# Designing a minibinder against Noc_0355

Our target is Noc_0355, a UPF0102 family protein from Nitrosococcus oceani. The site we are looking at consists mainly of one face of a helix and a neighbouring beta strand near the end of the chain.

Here is the target sequence: MKPATHRDKGEQAEQLACHYLQARGLRLTQRNYHCRLGEIDLIMEDRESLVFIEVRYRRKGRFGDAIDSITPAKQARLIAAAQHYLQRTGGAQNKPCRFDVVGITSEKGADNIMWLRDAFRVES

And here is our starting design, a minibinder of 68 residues: MFRMRSIGDLVEIEVPDPDIRAYLFRMDDELYLLIDYPDEDGEEMGVIFRVSDEEDALRRLREFLRAR

A model of the two together, with the target as the first chain:
């Protein structure tokens, strides 16, 4: 059988992160938002916030590596993509926005998930 | 012993520990067990196992609960 492992591990990691966050009460708005300015892996709603999520995957993790790797250049692209998304959708809910990171580390037949809320701030 | 209920695309497995939540879900025709738990410092953690069926999931869950 051809498992999804023939696909990009990043896609699998995004799906795992999505299920994890849904279990924690977030609601999916959109996956894989792309524009010329950048891309966002997951866009979800927490009751009080619109959440833009970067998903990071490491097969064998040095502890913390998935969380620590957001460069200023990547942050800028995430912010630009988020602003583009908000313009297109009108920001109708007047919710504050935040950027989260979900790090996934594969270990001994399991995937460990770390969720960093408010990984970096954008003034509203 | 473990009671189950659907929550959207997830099936929650009722767990006697109030700090731990467990869920089953399918992705790409594979079954997964998600365990949401606090670590030693109280940090919110998740672990996901790919499991072969419900019985395998419950076995993994029991092992996890015993190891705490």
């Amino acid at each position: 059988m051809k498992p999804a492992t023939h696909r990009d591990k990043g896609e699998q990691a995004e799906q795992l992160a999505c299920h994890y966050l849904q279990a924690r009460g977030l609601r999916l708005t959109q996956r894989n938002y792309h524009c010329r300015l950048g891309e966002i892996d997951l866009i979800m709603e927490d009751r009080e916030s619109l959440v833009f999520i970067e998903v990071r995957y490491r097969r064998k993790g040095r502890f913390g590596d998935a969380i620590d790797s957001i460069t200023p250049a990547k942050q800028a692209r995430l912010i630009a993509a988020a602003q583009h998304y908000l313009q297109r959708t009108g920001g109708a809910q007047n919710k504050p926005c935040r950027f989260d990171v979900v790090g996934i580390t594969s270990e001994k037949g399991a995937d460990n998930i770390m969720w960093l809320r408010d990984a970096f701030r954008v003034e509203s | 012993m473990f009671r189950m209920r659907s929550i959207g695309d997830l099936v929650e497995i009722e767990v006697p520990d109030p700090d731990i939540r467990a869920y089953l879900f399918r992705m790409d025709d594979e079954l997964y067990l998600l365990i949401d738990y606090p670590d030693e410092d109280g940090e919110e953690m998740g672990v996901i196992f790919r499991v072969s069926d419900e019985e395998d999931a419950l076995r993994r869950l029991r092992e996890f609960l015993r190891a705490r």

Nothing here has been tested at the bench: the structures and all effects on binding are a model's predictions. Each mutant is made from the running best and compared with it, beginning with the starting design.

## 1. Leucine in place of Glu44

We begin with leucine in place of the binder's Glu44, and predicted affinity decreases. The glutamate, on strand 5, rests against the target's Arg24 and forms salt bridges with Arg24 and Arg117. The mutant cannot be placed reliably on the target, but losing a negative charge beside these arginines is a plausible cost.

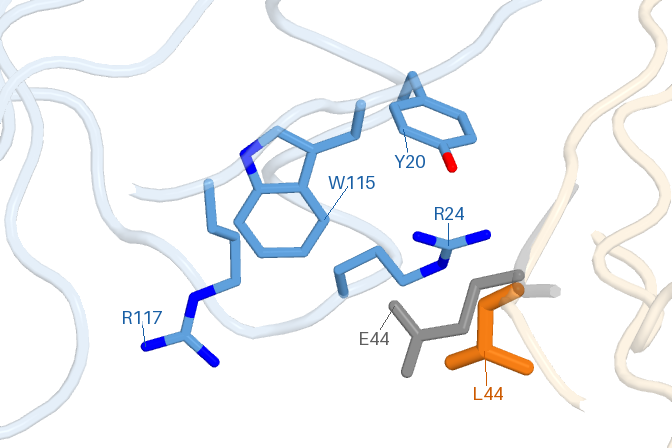
Leucine (orange) in place of the binder's Glu44 (gray), with the target's Tyr20, Arg24, Trp115 and Arg117 in blue. In every panel, a dashed line is a polar contact in that particular model; a bond that most other predictions lack is treated as absent in the text.

## 2. Alanine in place of Gly46

With alanine in place of Gly46, also on strand 5, the binder is predicted to bind far more weakly. The glycine backbone hydrogen bonds to that of the target's Ile113, as neighbouring strands do in a sheet. Alanine yields no dependable complex, so we can only infer that this close approach leaves little room for a methyl group.

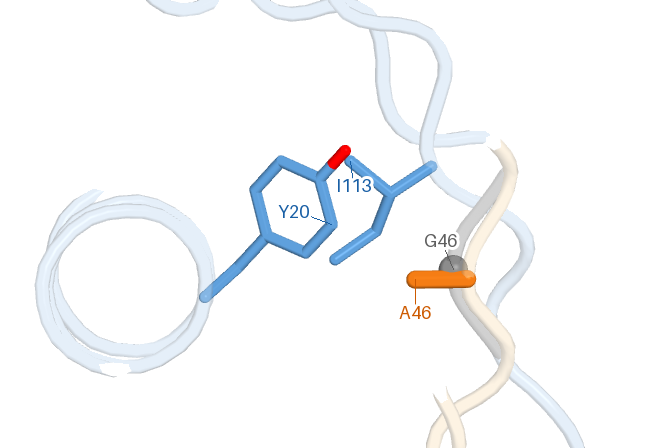
Alanine in place of the binder's Gly46, with target residues Tyr20 and Ile113.

## 3. Tyrosine in place of Ile48

Tyrosine in place of the binder's Ile48 is strongly disfavored by the calculation. This strand 5 isoleucine nestles against the target's Leu16 and Ile113 while its backbone pairs with Asp111. Where the mutant sits is uncertain; a long ring with a polar tip probably fits this hydrophobic patch poorly.

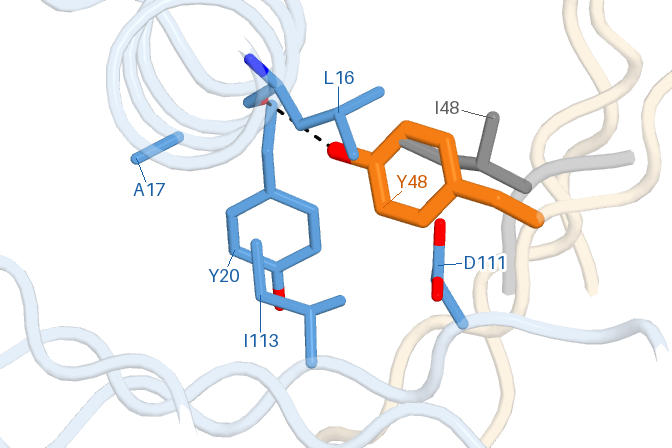
Tyrosine in place of the binder's Ile48, with target residues including Leu16, Asp111 and Ile113.

## 4. Leucine in place of Phe25

On strand 3, leucine in place of the binder's Phe25 greatly reduces predicted binding. The phenylalanine lies against Leu16 and His19 of the target helix. Leucine is still hydrophobic but lacks the broad, flat face, which may be what matters, although the mutant's placement is too uncertain to tell.

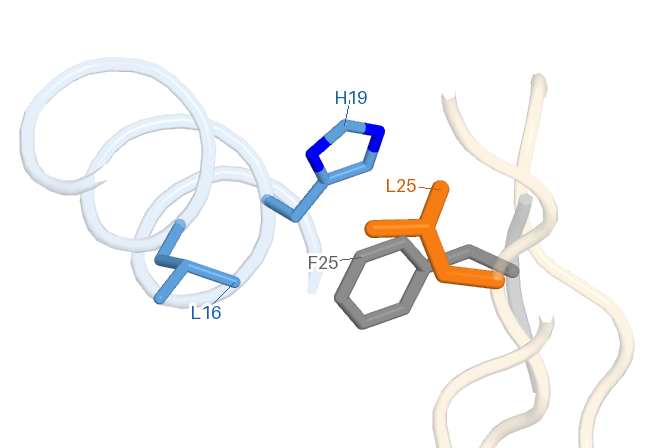
Leucine in place of the binder's Phe25, overlaid on the earlier design's pose, with target residues Leu16 and His19.

## 5. Phenylalanine in place of Leu10

On strand 2, phenylalanine in place of the binder's Leu10 increases predicted affinity. Leucine touches only the target's Ala23, whereas the ring also reaches His19 and Gln22. Covering more of the helix seems to outweigh some losses nearby: binder Tyr23 gives up its hydrogen bond to target Ala23, and binder Phe25 its contact with target Leu16. This mutant becomes the running best.

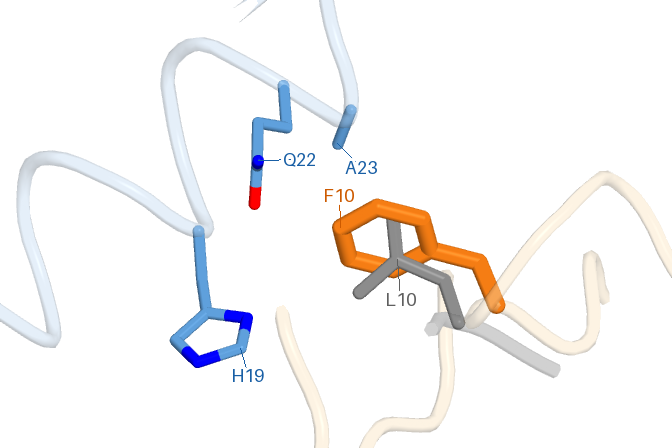
Phenylalanine in place of the binder's Leu10, with target residues His19, Gln22 and Ala23.

## 6. Tyrosine in place of Val47

The mutant with tyrosine in place of Val47 comes out far behind in the prediction. This strand 5 valine only grazes the target's Ala110, Asp111 and Asn112, so lost contacts hardly explain the drop. With no trustworthy arrangement to inspect, we might guess that the bulky ring disturbs the strand pairing on either side.

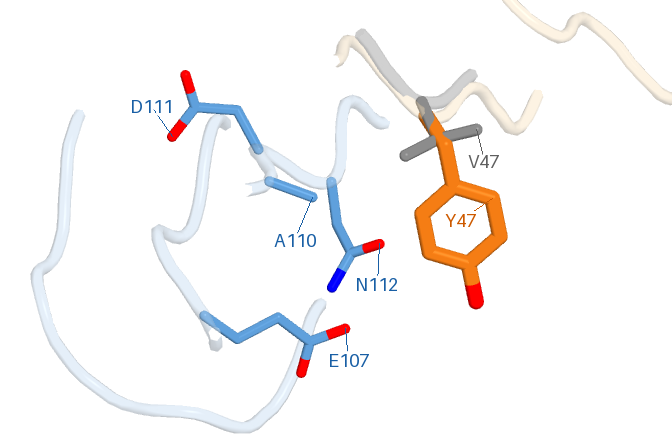
Tyrosine in place of the binder's Val47, with target residues Glu107, Ala110, Asp111 and Asn112.

## 7. Serine in place of Gly46

With serine in place of the binder's Gly46, predicted affinity decreases sharply. Glycine pairs with the backbone of target Ile113, while serine, like alanine, leaves the complex unresolved. Since a polar and a nonpolar side chain fare alike, the likely problem is having a side chain here at all.

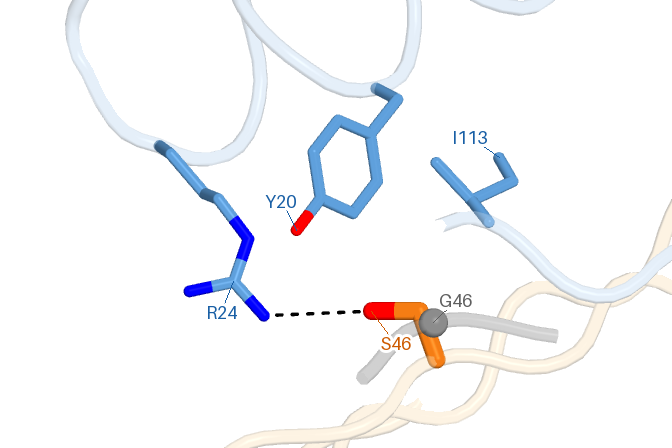
Serine in place of the binder's Gly46, with target residues Tyr20, Arg24 and Ile113.

## 8. Valine in place of Ile7

With valine in place of Ile7, on strand 1, the binder is predicted to bind more tightly. The mutation trims a single carbon from the side chain. Neither residue touches the target consistently, so the contacts do not explain the gain. Val7 joins Phe10 in the running best.

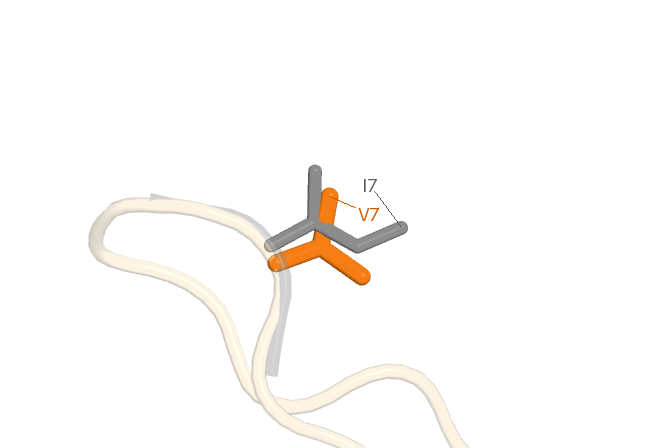
Valine in place of the binder's Ile7, with no target residue near enough to draw.

## 9. Serine in place of Ala67

Serine in place of Ala67, in the binder's helix, leaves predicted binding essentially unchanged. This position has no lasting contact with the target before or after, so the added hydroxyl presumably finds no partner there. The running best keeps alanine.

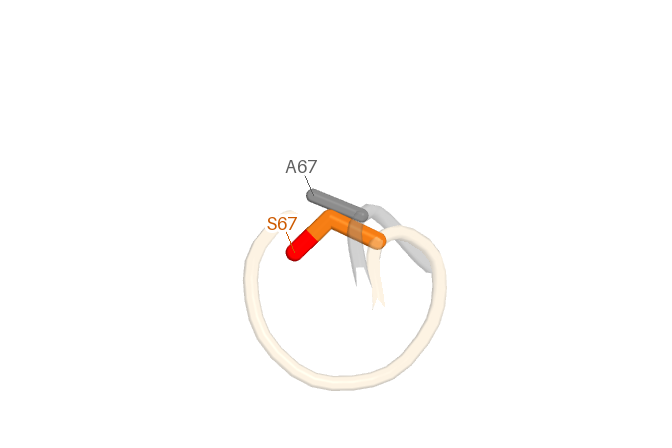
Serine in place of the binder's Ala67, with no target residue close enough to show.

## 10. Leucine in place of Glu44

Leucine in place of Glu44, now in a binder carrying Val7 and Phe10, is heavily disfavored by the calculation. This time we can see the contacts: leucine still leans on the target's Arg24, but the salt bridges to Arg24 and Arg117 are gone. Packing alone apparently cannot replace the charge.

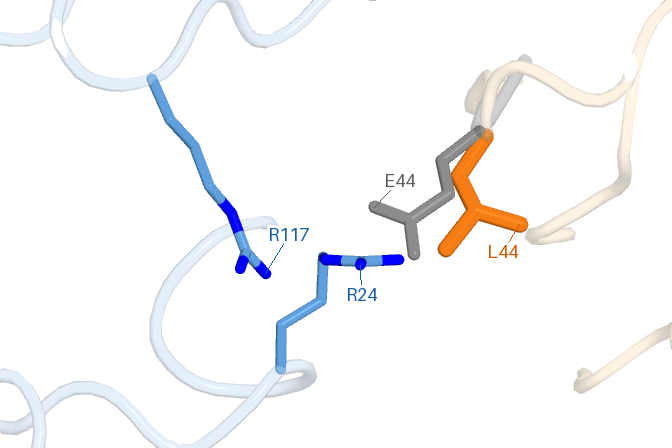
Leucine in place of the binder's Glu44, with target residues Arg24 and Arg117.

## 11. Glutamate in place of Met27

Glutamate in place of the binder's Met27 lowers predicted affinity by a wide margin. The methionine, on strand 3, spreads across the target's Gln15, Leu16 and His19. Glutamate stays against Gln15 and hydrogen bonds to it and to His19, but no longer packs against Leu16 or His19. The new bonds probably cannot repay the lost hydrophobic contact and the cost of stripping water from a charge.

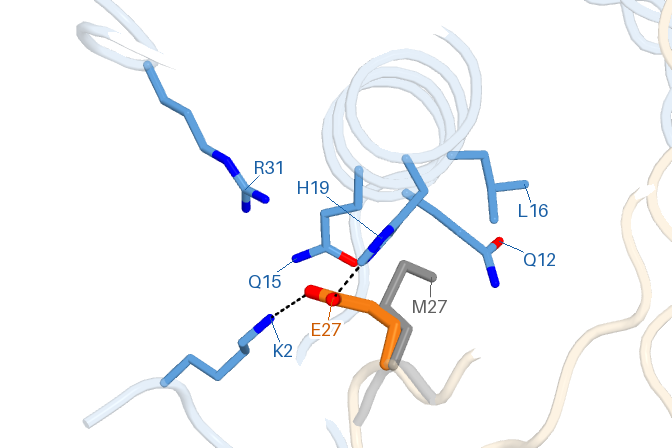
Glutamate in place of the binder's Met27, with target residues including Gln15, Leu16 and His19.

## 12. Alanine in place of Gly46

Alanine in place of Gly46, tried on the present running best, gives a mutant predicted to bind much more weakly. Once more, a complex with glycine bonded to the backbone of target Ile113 gives way to an uncertain one. The binder's Val7 and Phe10 do not appear to relieve the suspected crowding.

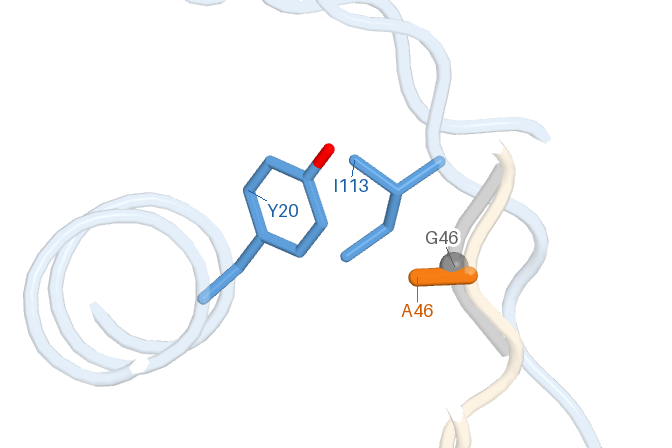
Alanine in place of the binder's Gly46, beside the target's Tyr20 and Ile113.

## 13. Asparagine in place of Glu43

With asparagine in place of the binder's Glu43, predicted binding is improved. The glutamate, on strand 5, has no steady partner, whereas the shorter, neutral asparagine settles against the target's Met114. Next door, binder Glu44 gains a backbone hydrogen bond with the backbone of target Trp115, so the benefit may come from extending the strand pairing. We carry Asn43 forward.

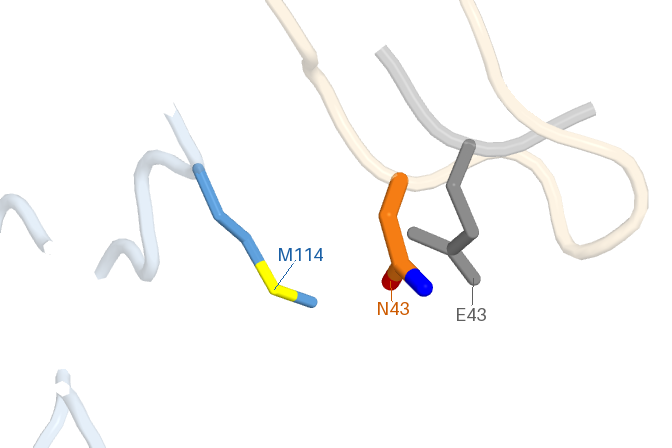
Asparagine in place of the binder's Glu43, with target residue Met114.

## 14. Tyrosine in place of Phe49

Tyrosine in place of the binder's Phe49 comes out about level in the prediction. Either ring, on strand 5, rests on the target's Ala110, and the hydroxyl adds no new interaction, which may be why it matters so little. Phenylalanine stays.

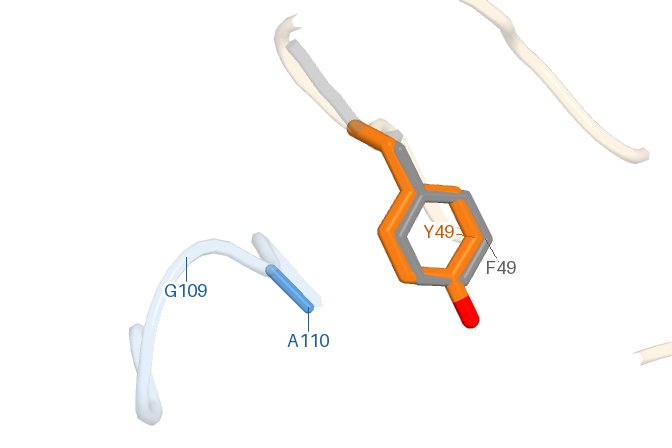
Tyrosine in place of the binder's Phe49, with target residues Gly109 and Ala110.

## 15. Tyrosine in place of Asp36

On strand 4, tyrosine in place of the binder's Asp36 is favored by the calculation. Aspartate touches the target's Arg24 and forms a salt bridge with it. Tyrosine gives up that bridge but lies against Tyr20 as well as Arg24, and an aromatic ring suits such flat side chains.

The surroundings shift too. Binder Tyr23 regains its hydrogen bond to target Ala23, and the backbone of binder Met45 gains one to target Tyr20. Meanwhile binder Glu44 stops packing against target Arg24, and binder Arg21 comes close to that same arginine, a potential repulsion. On balance, the added packing and hydrogen bonds seem to prevail. Tyr36 enters the running best.

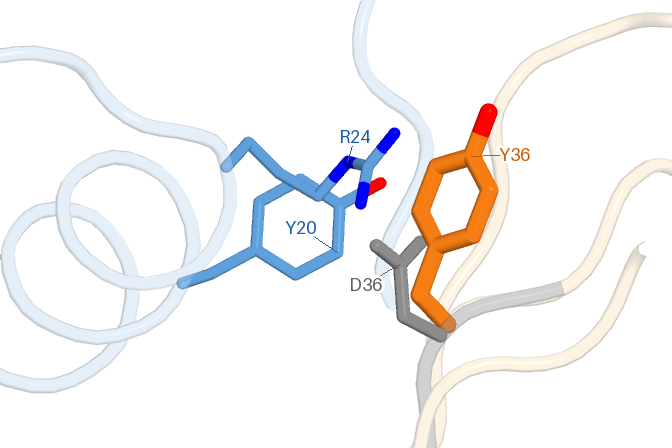
Tyrosine in place of the binder's Asp36, with target residues Tyr20 and Arg24.

## 16. Glutamine in place of Met27

With glutamine in place of the binder's Met27, predicted binding is reduced. Like glutamate, it touches the target's Gln15 and hydrogen bonds to Gln15 and His19, but loses methionine's packing against Leu16 and His19. A salt bridge from binder Asp28 to target Arg7 also disappears. Because glutamine is neutral, charge cannot be the whole story, and this position probably needs nonpolar contact.

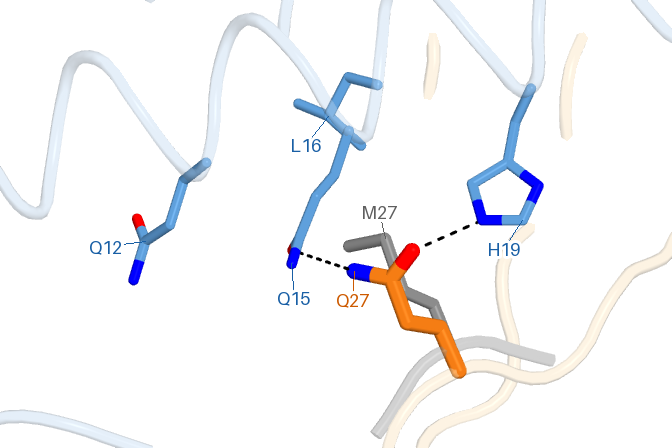
Glutamine in place of the binder's Met27, with target residues Gln12, Gln15, Leu16 and His19.

## 17. Glutamine in place of Tyr23

Glutamine in place of the binder's Tyr23 brings a large decrease in predicted affinity. The tyrosine, on strand 3, covers the target's Ala23 and hydrogen bonds to its backbone; glutamine scarcely reaches it. Binder Phe10 also loses contact with target His19, and binder Met45 its bond to target Tyr20. Binder Arg21 does move away from target Arg24, apparently without making up for this. The ring may help seat the whole neighbourhood.

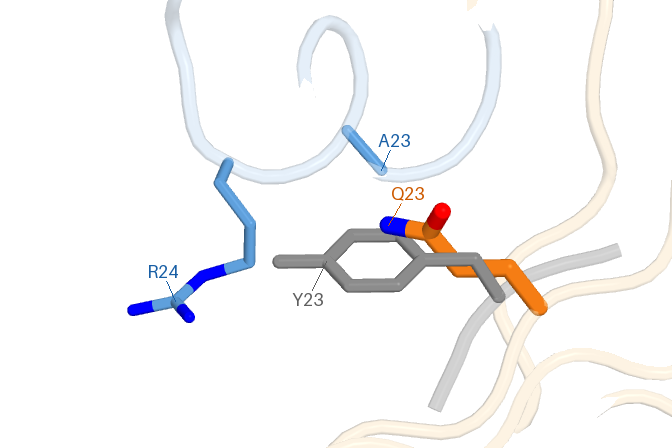
Glutamine in place of the binder's Tyr23, with target residues Ala23 and Arg24.

## 18. Leucine in place of Glu44

Leucine in place of Glu44, now with Asn43 and Tyr36 in the binder, comes out behind in the prediction. Leucine preserves the backbone hydrogen bond and packing with the target's Trp115, and it touches Arg117, but it cannot form glutamate's salt bridge to that arginine. Again the charge looks like the missing piece, and glutamate stays.

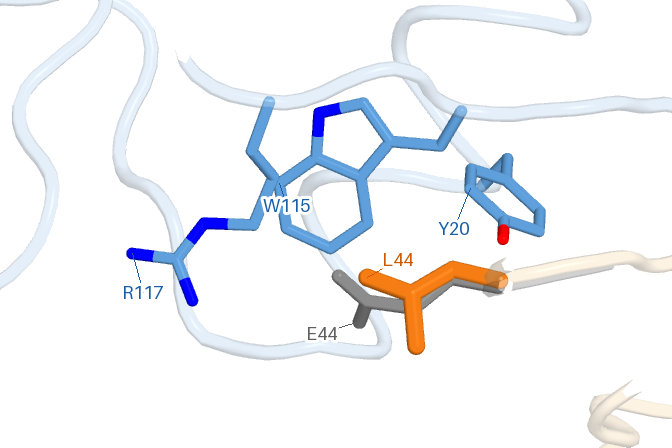
Leucine in place of the binder's Glu44, with target residues Tyr20, Trp115 and Arg117.

## What this target wants from a binder

The best design overall has valine in place of Ile7, phenylalanine in place of Leu10, tyrosine in place of Asp36 and asparagine in place of Glu43. It is predicted to bind far more tightly than the starting design, and its interface is modelled with confidence.

Here is its sequence: MFRMRSVGDFVEIEVPDPDIRAYLFRMDDELYLLIYYPDEDGNEMGVIFRVSDEEDALRRLREFLRAR

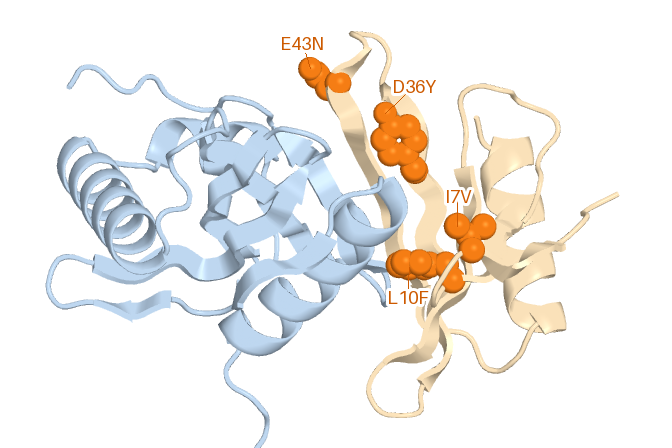
The whole final complex, with the target in pale blue, the binder in pale orange and the side chains that differ from the start as orange spheres.

Along the target's strand, the predictions favor backbone pairing, with binder positions 44, 46 and 48 facing the target's Trp115, Ile113 and Asp111. They favor glycine at 46, a compact hydrophobic isoleucine at 48, a negative charge at 44 for the target's Arg117, and a neutral asparagine at 43 against its Met114. Either phenylalanine or tyrosine serves at 49.

Over the target's helix, they favor broad aromatic and hydrophobic cover from the binder's Phe10, Tyr23, Phe25, Met27 and Tyr36. Away from the interface, valine is preferred at binder position 7, for reasons the contacts do not reveal.

The changes to avoid, according to the predictions, are adding even a small side chain at binder position 46, putting a bulky tyrosine at 47 or 48, removing the rings at 23 or 25, replacing the charge at 44 with leucine, and trading methionine's packing at 27 for hydrogen bonds.